# Fitting a minibinder to a PaaI family thioesterase

The surface this binder covers, on a PaaI family thioesterase from a Gammaproteobacteria bacterium, combines an exposed strand edge with the nearby start of a helix. The 64-residue minibinder pairs its first strand with that edge through backbone hydrogen bonds and rests its first helix alongside.

Target: MGHPMGRIGRMTMSNPLPERIKALLESDPYAGVLGLSVSIVDGAIQTKSETSHSLVGNVNLPALHGGVVGSLMMLTASLELHHQLDSNQSAMLLDMDVDYLRSGRVIPTYGRAHILRLGRRTAAMTATLWQEDKNRPIAFSRMSFLVWVQGDESPALG

Starting binder: MARLRFRGRREDIQSVIEAFGFPPGVEIEDVQEFLPETPNFNIEKADPEVDGDRVILTLELRYR

The two are predicted to dock like this:
């Protein structure tokens, strides 16, 4: 009986992760490297990458490695897209533009992505990463994905 | 084929190059000459556009 919050709904309750998202995370070797935790916030994927030395590109300059930033954005968008796709669909990144807006600090990094348009064969996505302030993101990206029904030949397998 | 563009300061783009497996010490301006081999994809083109400290790097990848 999980309704002690029948009082006031000021608390944000995280939803359990869908089985598809759990499976994607379990199969992705980078999820562990990124120290990733994932939740559903307002019906959409939100990622959190914990800080660690393994996320620093140069041990003498403790700033978040730019490759980590890019990977987290791609993973965040991929998770959100698969959250919205039919279970028999797959997606592959076709294009990505990333704007590195400010250097990341060695503190937790959060990510959100949004579907701008979901067509039959393509999806257009944005992703935003931030640390202390969502209004001051460290990076922003636009991406397009190829979408196909599982069992069709993947373009990447040529 | 995937096309990835990264826009930022030189130091940010240098970190991108390192993450994609370019040899250590490769300058942004020289990336086309040092395309790495990776197990998951081939980088077929690396096109840097440099204006002072600002860089746009375009990579074209073929998935394996």
């Amino acid at each position: 009986m999980g309704h002690p919050m029948g009082r006031i709904g000021r608390m944000t309750m995280s939803n359990p992760l869908p089985e598809r998202i759990k499976a994607l995370l379990e199969s992705d070797p980078y999820a562990g490297v990124l120290g990733l935790s994932v939740s559903i916030v307002d019906g959409a994927i939100q990622t959190k990458s914990e800080t660690s030395h393994s996320l620093v590109g140069n041990v003498n300059l403790p700033a978040l490695h730019g490759g980590v930033v890019g990977s987290l954005m791609m993973l965040t968008a991929s998770l959100e897209l698969h959250h919205q796709l039919d279970s028999n669909q797959s997606a592959m990144l076709l294009d990505m533009d990333v704007d590195y807006l400010r250097s990341g600090r060695v503190i937790p990094t959060y990510g959100r992505a949004h579907i701008l348009r979901l067509g039959r064969r393509t999806a257009a996505m944005t992703a935003t990463l931030w640390q202390e302030d969502k209004n001051r993101p460290i990076a922003f990206s636009r991406m397009s994905f190829l979408v196909w029904v599982q069992g069709d030949e993947s373009p990447a397998l040529g | 084929m995937a096309r990835l563009r990264f826009r930022g300061r030189r130091e940010d783009i240098q970190s991108v190059i390192e993450a994609f497996g370019f040899p250590p010490g490769v300058e942004i301006e020289d990336v086309q000459e040092f395309l790495p081999e990776t197990p998951n994809f081939n980088i077929e083109k690396a096109d840097p556009e440099v204006d002072g400290d600002r860089v746009i790097l375009t990579l074209e990848l073929r998935y394996r």

All structures and binding outcomes here are computed, not measured. Each step edits the reference, meaning the best design so far. Residues belong to the binder unless marked as the target's.

## The first helix

Q: D12 touches target Y100, A19 touches target G67, and R64 has no stable partner. Do D12->Q, A19->Y and R64->N weaken binding?

A: No, predicted binding looks unaffected, so the starting design stays. Q12 still meets target Y100, Y19 adds a hydrogen bond to target S71, and S15 gains one to the backbone of target G66. Extra contacts alone do not guarantee an improvement.

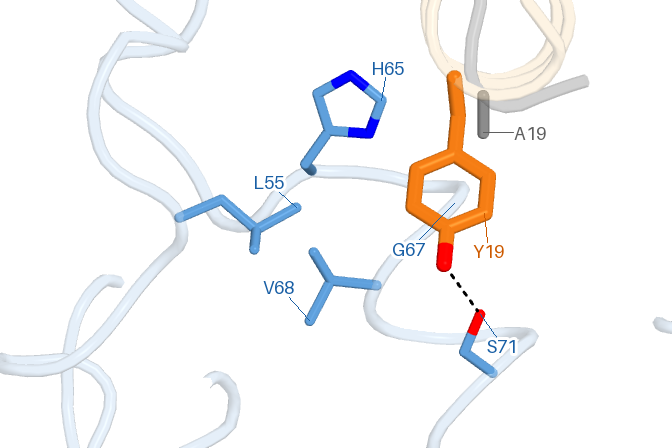
A19->Y near target G67 and S71, with the old side chain gray, the new one orange and target residues blue. Throughout, dashed lines are the polar contacts of just the one model drawn; the text counts only contacts that most of the models share.

Q: D12->Q and A19->Y return, now with E18->P at a helix position lacking steady target contact. Is this variant predicted to be the better binder?

A: Yes, predicted better, and it becomes the reference. Y19 now lies against target Y30, H65, G67 and V68, hydrogen bonding to the histidine, while S15 bonds to the backbone of target G66 and G67. Proline may adjust the helix to seat the ring, although this variant also differs from the previous one in keeping R64.

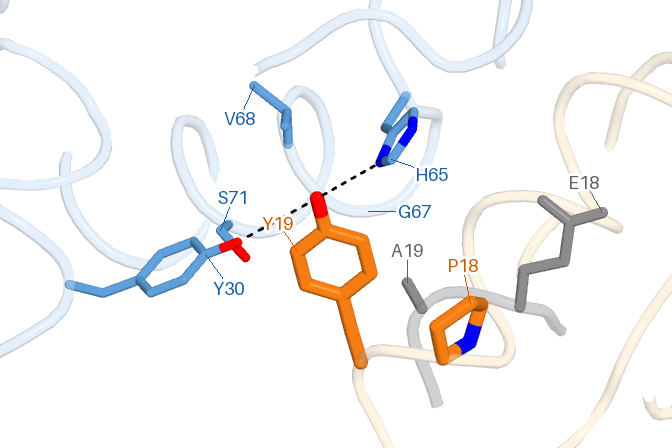
A19->Y and E18->P with target Y30, H65, G67 and V68.

Q: R5 pairs with target M96 and V98 and touches target D97, Q12 meets target Y100, and Y19 occupies its new niche. Would R5->K, Q12->N and Y19->L disrupt binding?

A: Yes, modelled binding is badly disrupted. K5 and N12 keep their predecessors' contacts, but L19 only grazes the target. Losing tyrosine's broad ring and hydrogen bond is a plausible cause, though it is not isolated.

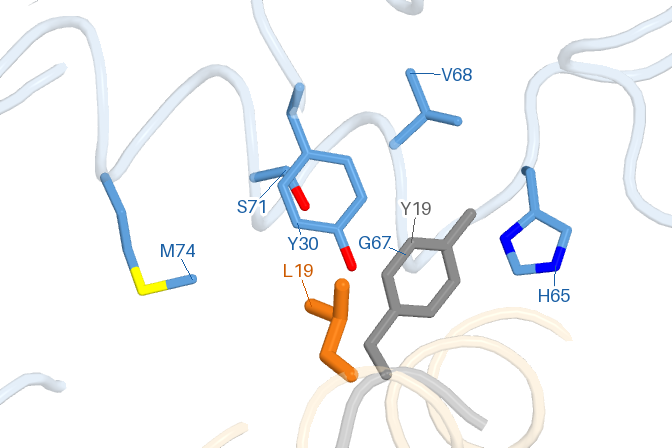
Y19->L among target Y30, H65, G67, S71 and M74.

Q: Y19 bonds to target H65, while N40 and F41 make no lasting contact. Are Y19->H, N40->P and F41->Y likely to strengthen binding?

A: No, they probably weaken it. H19 bonds to target Y30 and S71 but leaves target H65 and V68, and Y63 loses a bond to the backbone of target L93. The smaller ring may fill the niche less well, or the other edits may disturb the fold.

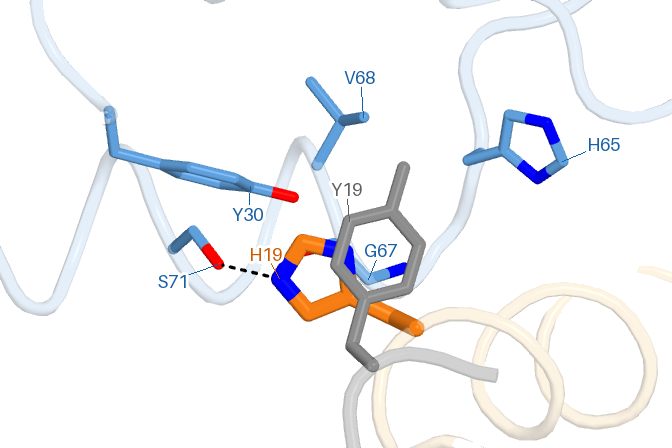
Y19->H beside target Y30, H65 and S71.

## The strand edge and its flanks

Q: A2 touches target L94, R9 brushes target S103, and I13 leans on target Y100. Is it correct to say that a variant with A2->I, R9->T and I13->L outperforms the reference?

A: No, it is predicted to underperform. I2 shifts to target L93, T9 has no steady partner, and L13 only skims target Y100. Y19 also slips away from target H65, suggesting that the helix sits less snugly.

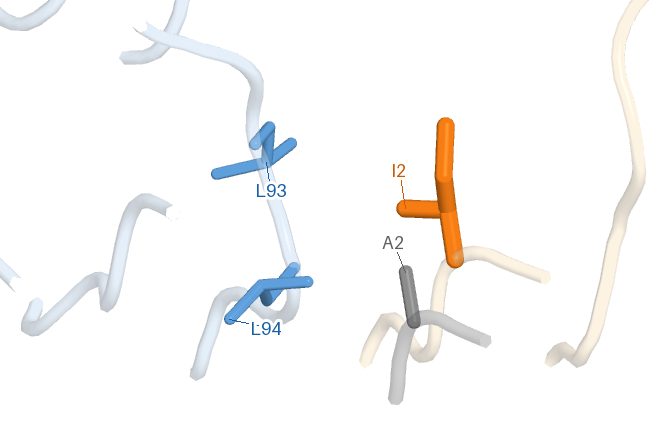
A2->I next to target L93 and L94.

Q: R5 lies against target D97, R62 bonds to target G158, and Y63 touches target M92 and L157 while bonding to target L93. After R5->Y, R62->N and Y63->L, how well does the binder bind?

A: Probably far less well. Y5 preserves the strand pairing, but N62 and L63 both lose hold of the target. That loss may hurt, as may removing a positive charge beside the acidic target D97.

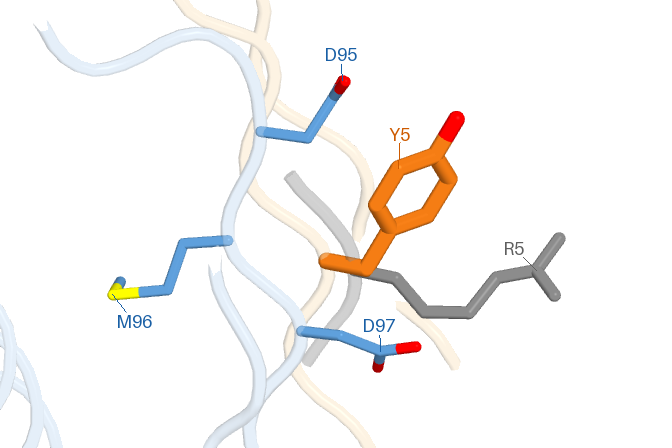
R5->Y alongside target D95, M96 and D97.

Q: M1 grazes target L94, F6 covers target M96, V98 and Y100, and R7 forms a salt bridge with target D99. Do M1->I, F6->L and R7->M weaken binding?

A: Yes, the predicted drop is large. I1 changes little, L6 reaches only target V98, and M7 keeps the backbone pairing without the salt bridge. Reduced hydrophobic coverage and the missing charge could both contribute.

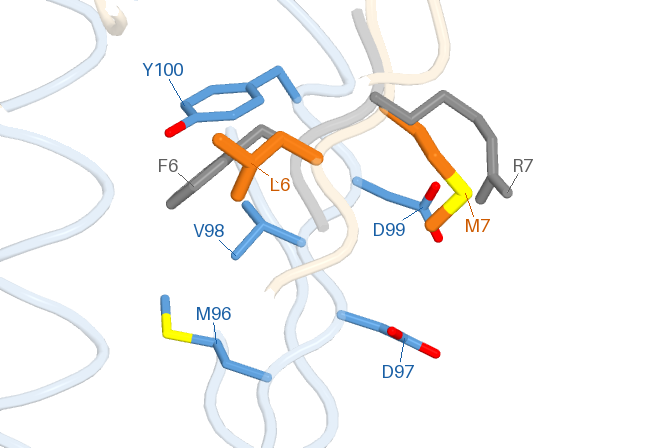
R7->M and F6->L along target M96 to Y100.

Q: R5 meets target D97, Y19 target H65, and Y63 target M92 and L93. Is the variant with R5->V, Y19->L and Y63->A predicted to be the better binder?

A: No, predicted far worse. V5 still pairs with the strand, L19 retains only target Y30 and G67, and A63 loses contact. The smaller side chains presumably cannot replace the tyrosines' reach and hydrogen bonds.

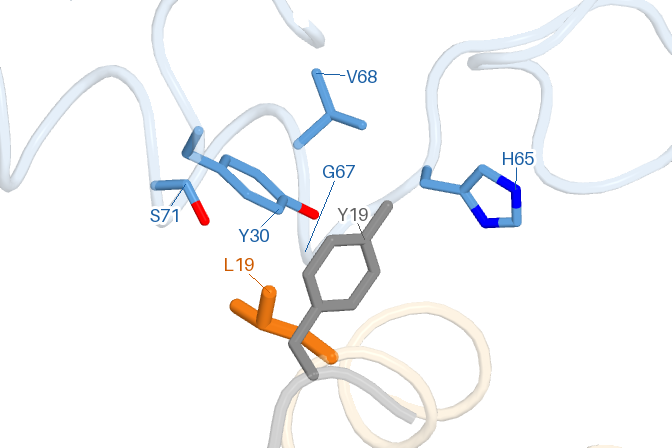
Y19->L with target Y30, H65, G67 and V68.

## The rim of the interface

Q: E11 hydrogen bonds to target N58, while Q32 and R64 have no regular partners. Would E11->A, Q32->N and R64->N disrupt binding?

A: No, computed binding looks undisturbed, and the reference stays. A11 gives up target N58, while R3 gains a salt bridge with target D95. Either the lost bond is worth little or the gain offsets it.

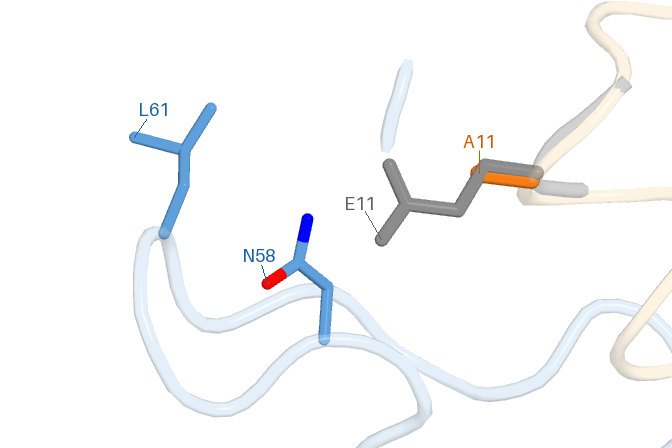
E11->A near target N58 and L61.

Q: E11->A again replaces the partner of target N58, this time with E27->P and V31->A, both off the interface. Is this likely to strengthen binding?

A: No, it is probably neutral, and the edits are not kept. None of the new residues holds the target. With no compensating contact this time, the bond to target N58 looks dispensable.

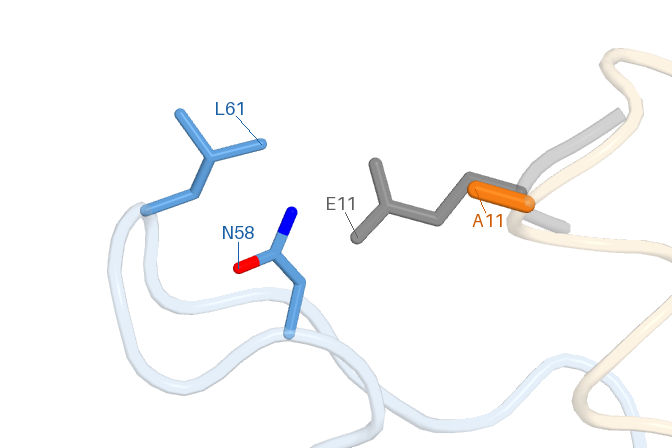
E11->A with target N58 and L61.

## Across the strand and helix

Q: M1 and R9 lightly touch target L94 and S103 respectively, and R5 rests on target D97. Is it correct to say that M1->W, R5->I and R9->Y improve on the reference?

A: No, the variant is expected to underperform by a wide margin. W1 only brushes the target, I5 keeps the pairing, Y9 finds no partner, and S15 loses its bond to target G67. These modest shifts do not fully explain the drop, though removing two arginines may matter.

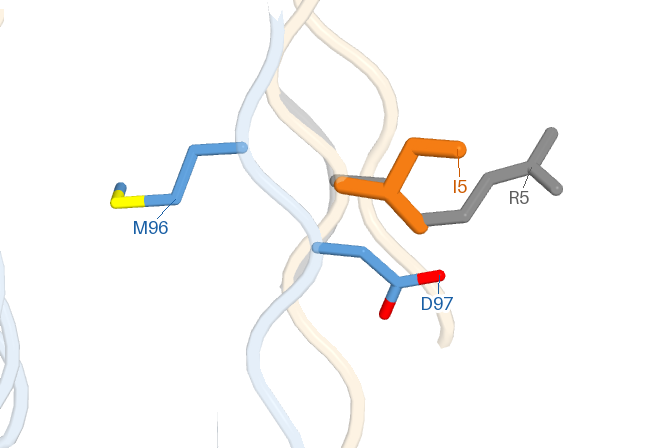
R5->I beside target M96 and D97.

Q: S15 fits against target H65, G66 and G67, while Y19 and Y63 bond to target H65 and L93 respectively. After S15->N, Y19->H and Y63->F, how well does the binder bind?

A: Probably much less well. N15 makes only glancing contact, H19 bonds to the backbone of target V68 instead, and F63 scarcely reaches target L93. Each edit removes a hydroxyl, so displaced or missing hydrogen bonds are a likely factor.

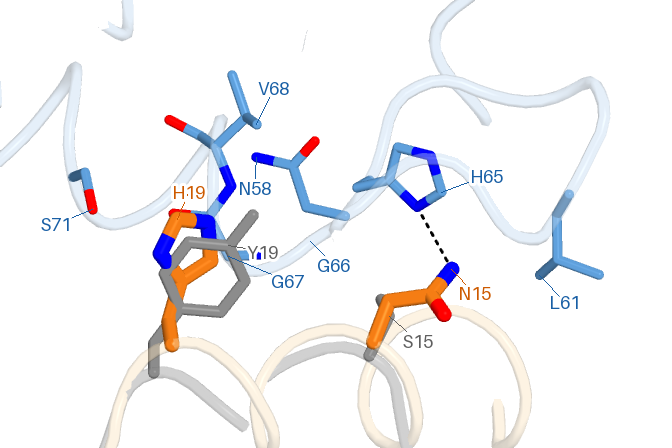
Y19->H and S15->N around target H65 to V68.

Q: L4 sits against target M96, Y19 bonds to target H65, and R62 bonds to target G158. Do L4->D, Y19->F and R62->E weaken binding?

A: Yes, severely in the prediction. No reliable bound arrangement emerges, so the new contacts are unknown. Placing a charged aspartate against a hydrophobic methionine is one possible cause.

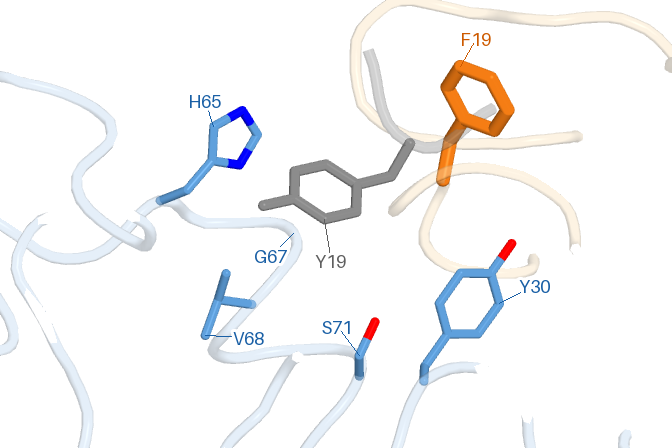
Y19->F with target Y30, H65 and V68.

Q: L4 touches target M96, R7 bridges to target D99, and S15 bonds to target G66 and G67. Is the variant with L4->S, R7->E and S15->Y predicted to be the better binder?

A: No, predicted far worse, and its placement is uncertain. Glutamate could repel target D99, tyrosine may crowd the target backbone, and serine offers little hydrophobic surface.

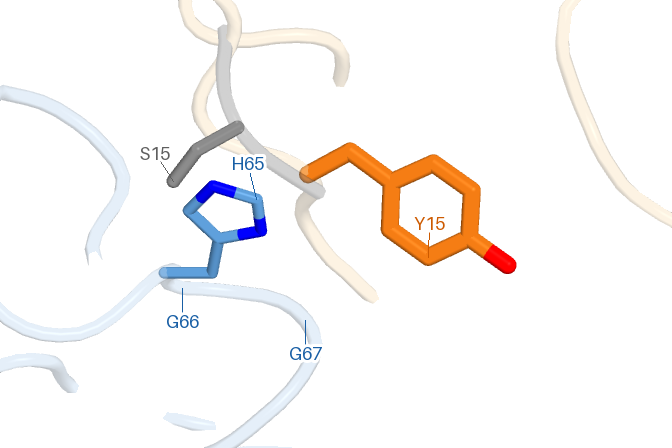
S15->Y laid onto the reference's pose, near target H65, G66 and G67.

## The helix face

Q: E11 bonds to target N58, while F20 and R64 lack steady contacts. Would E11->A, F20->Y and R64->N disrupt binding?

A: No, they enhance predicted binding, and this variant becomes the reference. Y20 lightly touches target M74 and M96, A11 and N64 have no stable partners, and Y19 loses target Y30. E11->A and R64->N appeared together in a neutral step, which points tentatively to F20->Y, but such faint contacts do not clearly explain the gain.

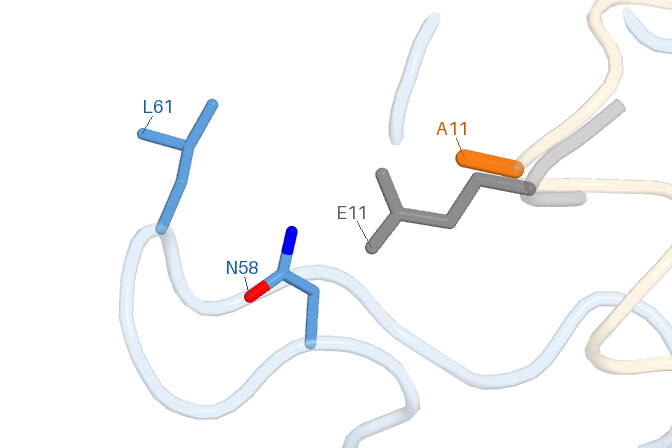
E11->A beside target N58 and L61.

Q: R7 now forms salt bridges with target D97 and D99, while S15 and Y19 hold the target stretch from H65 to V68. Are R7->S, S15->N and Y19->G likely to strengthen binding?

A: No, they probably weaken it greatly, and the binder cannot be placed with confidence. Serine cannot form salt bridges, and glycine removes the ring and may loosen the helix, so both parts of the interface plausibly suffer.

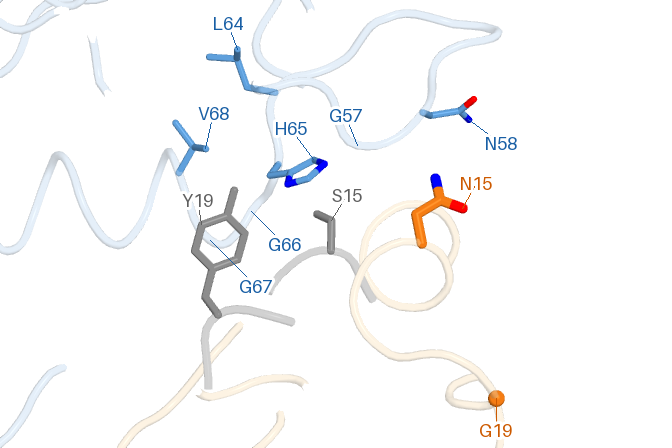
S15->N and Y19->G laid onto the reference's pose, near target H65 to V68.

## The whole interface

The best design carries E11->A, D12->Q, E18->P, A19->Y, F20->Y and R64->N. It is predicted to bind far better than the start, with a confidently modelled interface.

Final binder: MARLRFRGRRAQIQSVIPYYGFPPGVEIEDVQEFLPETPNFNIEKADPEVDGDRVILTLELRYN

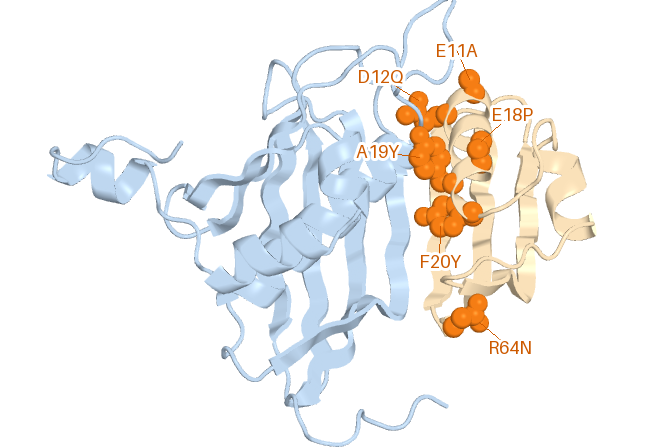
The final complex, with the target pale blue, the binder pale orange and side chains that differ from the start as orange spheres.

The predictions favor a strand whose backbone, at positions 3, 5 and 7, pairs with the target edge from L94 to Y100. Hydrophobic L4 and aromatic F6 cover that edge's nonpolar side chains, while R5 and R7 meet its aspartates. On the helix, they favor Q12, I13 and V16 against target Y100, a small hydrogen-bonding serine at 15 beside the target glycines, and tyrosine at 19 reaching target H65, accompanied by P18 and Y20. Y63 holds the flank at target M92 and L93.

Positions 11 and 64 appear tolerant. Because edits came in groups, individual effects remain inferences, but the predictions argue against polar residues at 4, losing the arginines at 5 and 7, extra bulk at 15, and smaller side chains at 6, 19 and 63.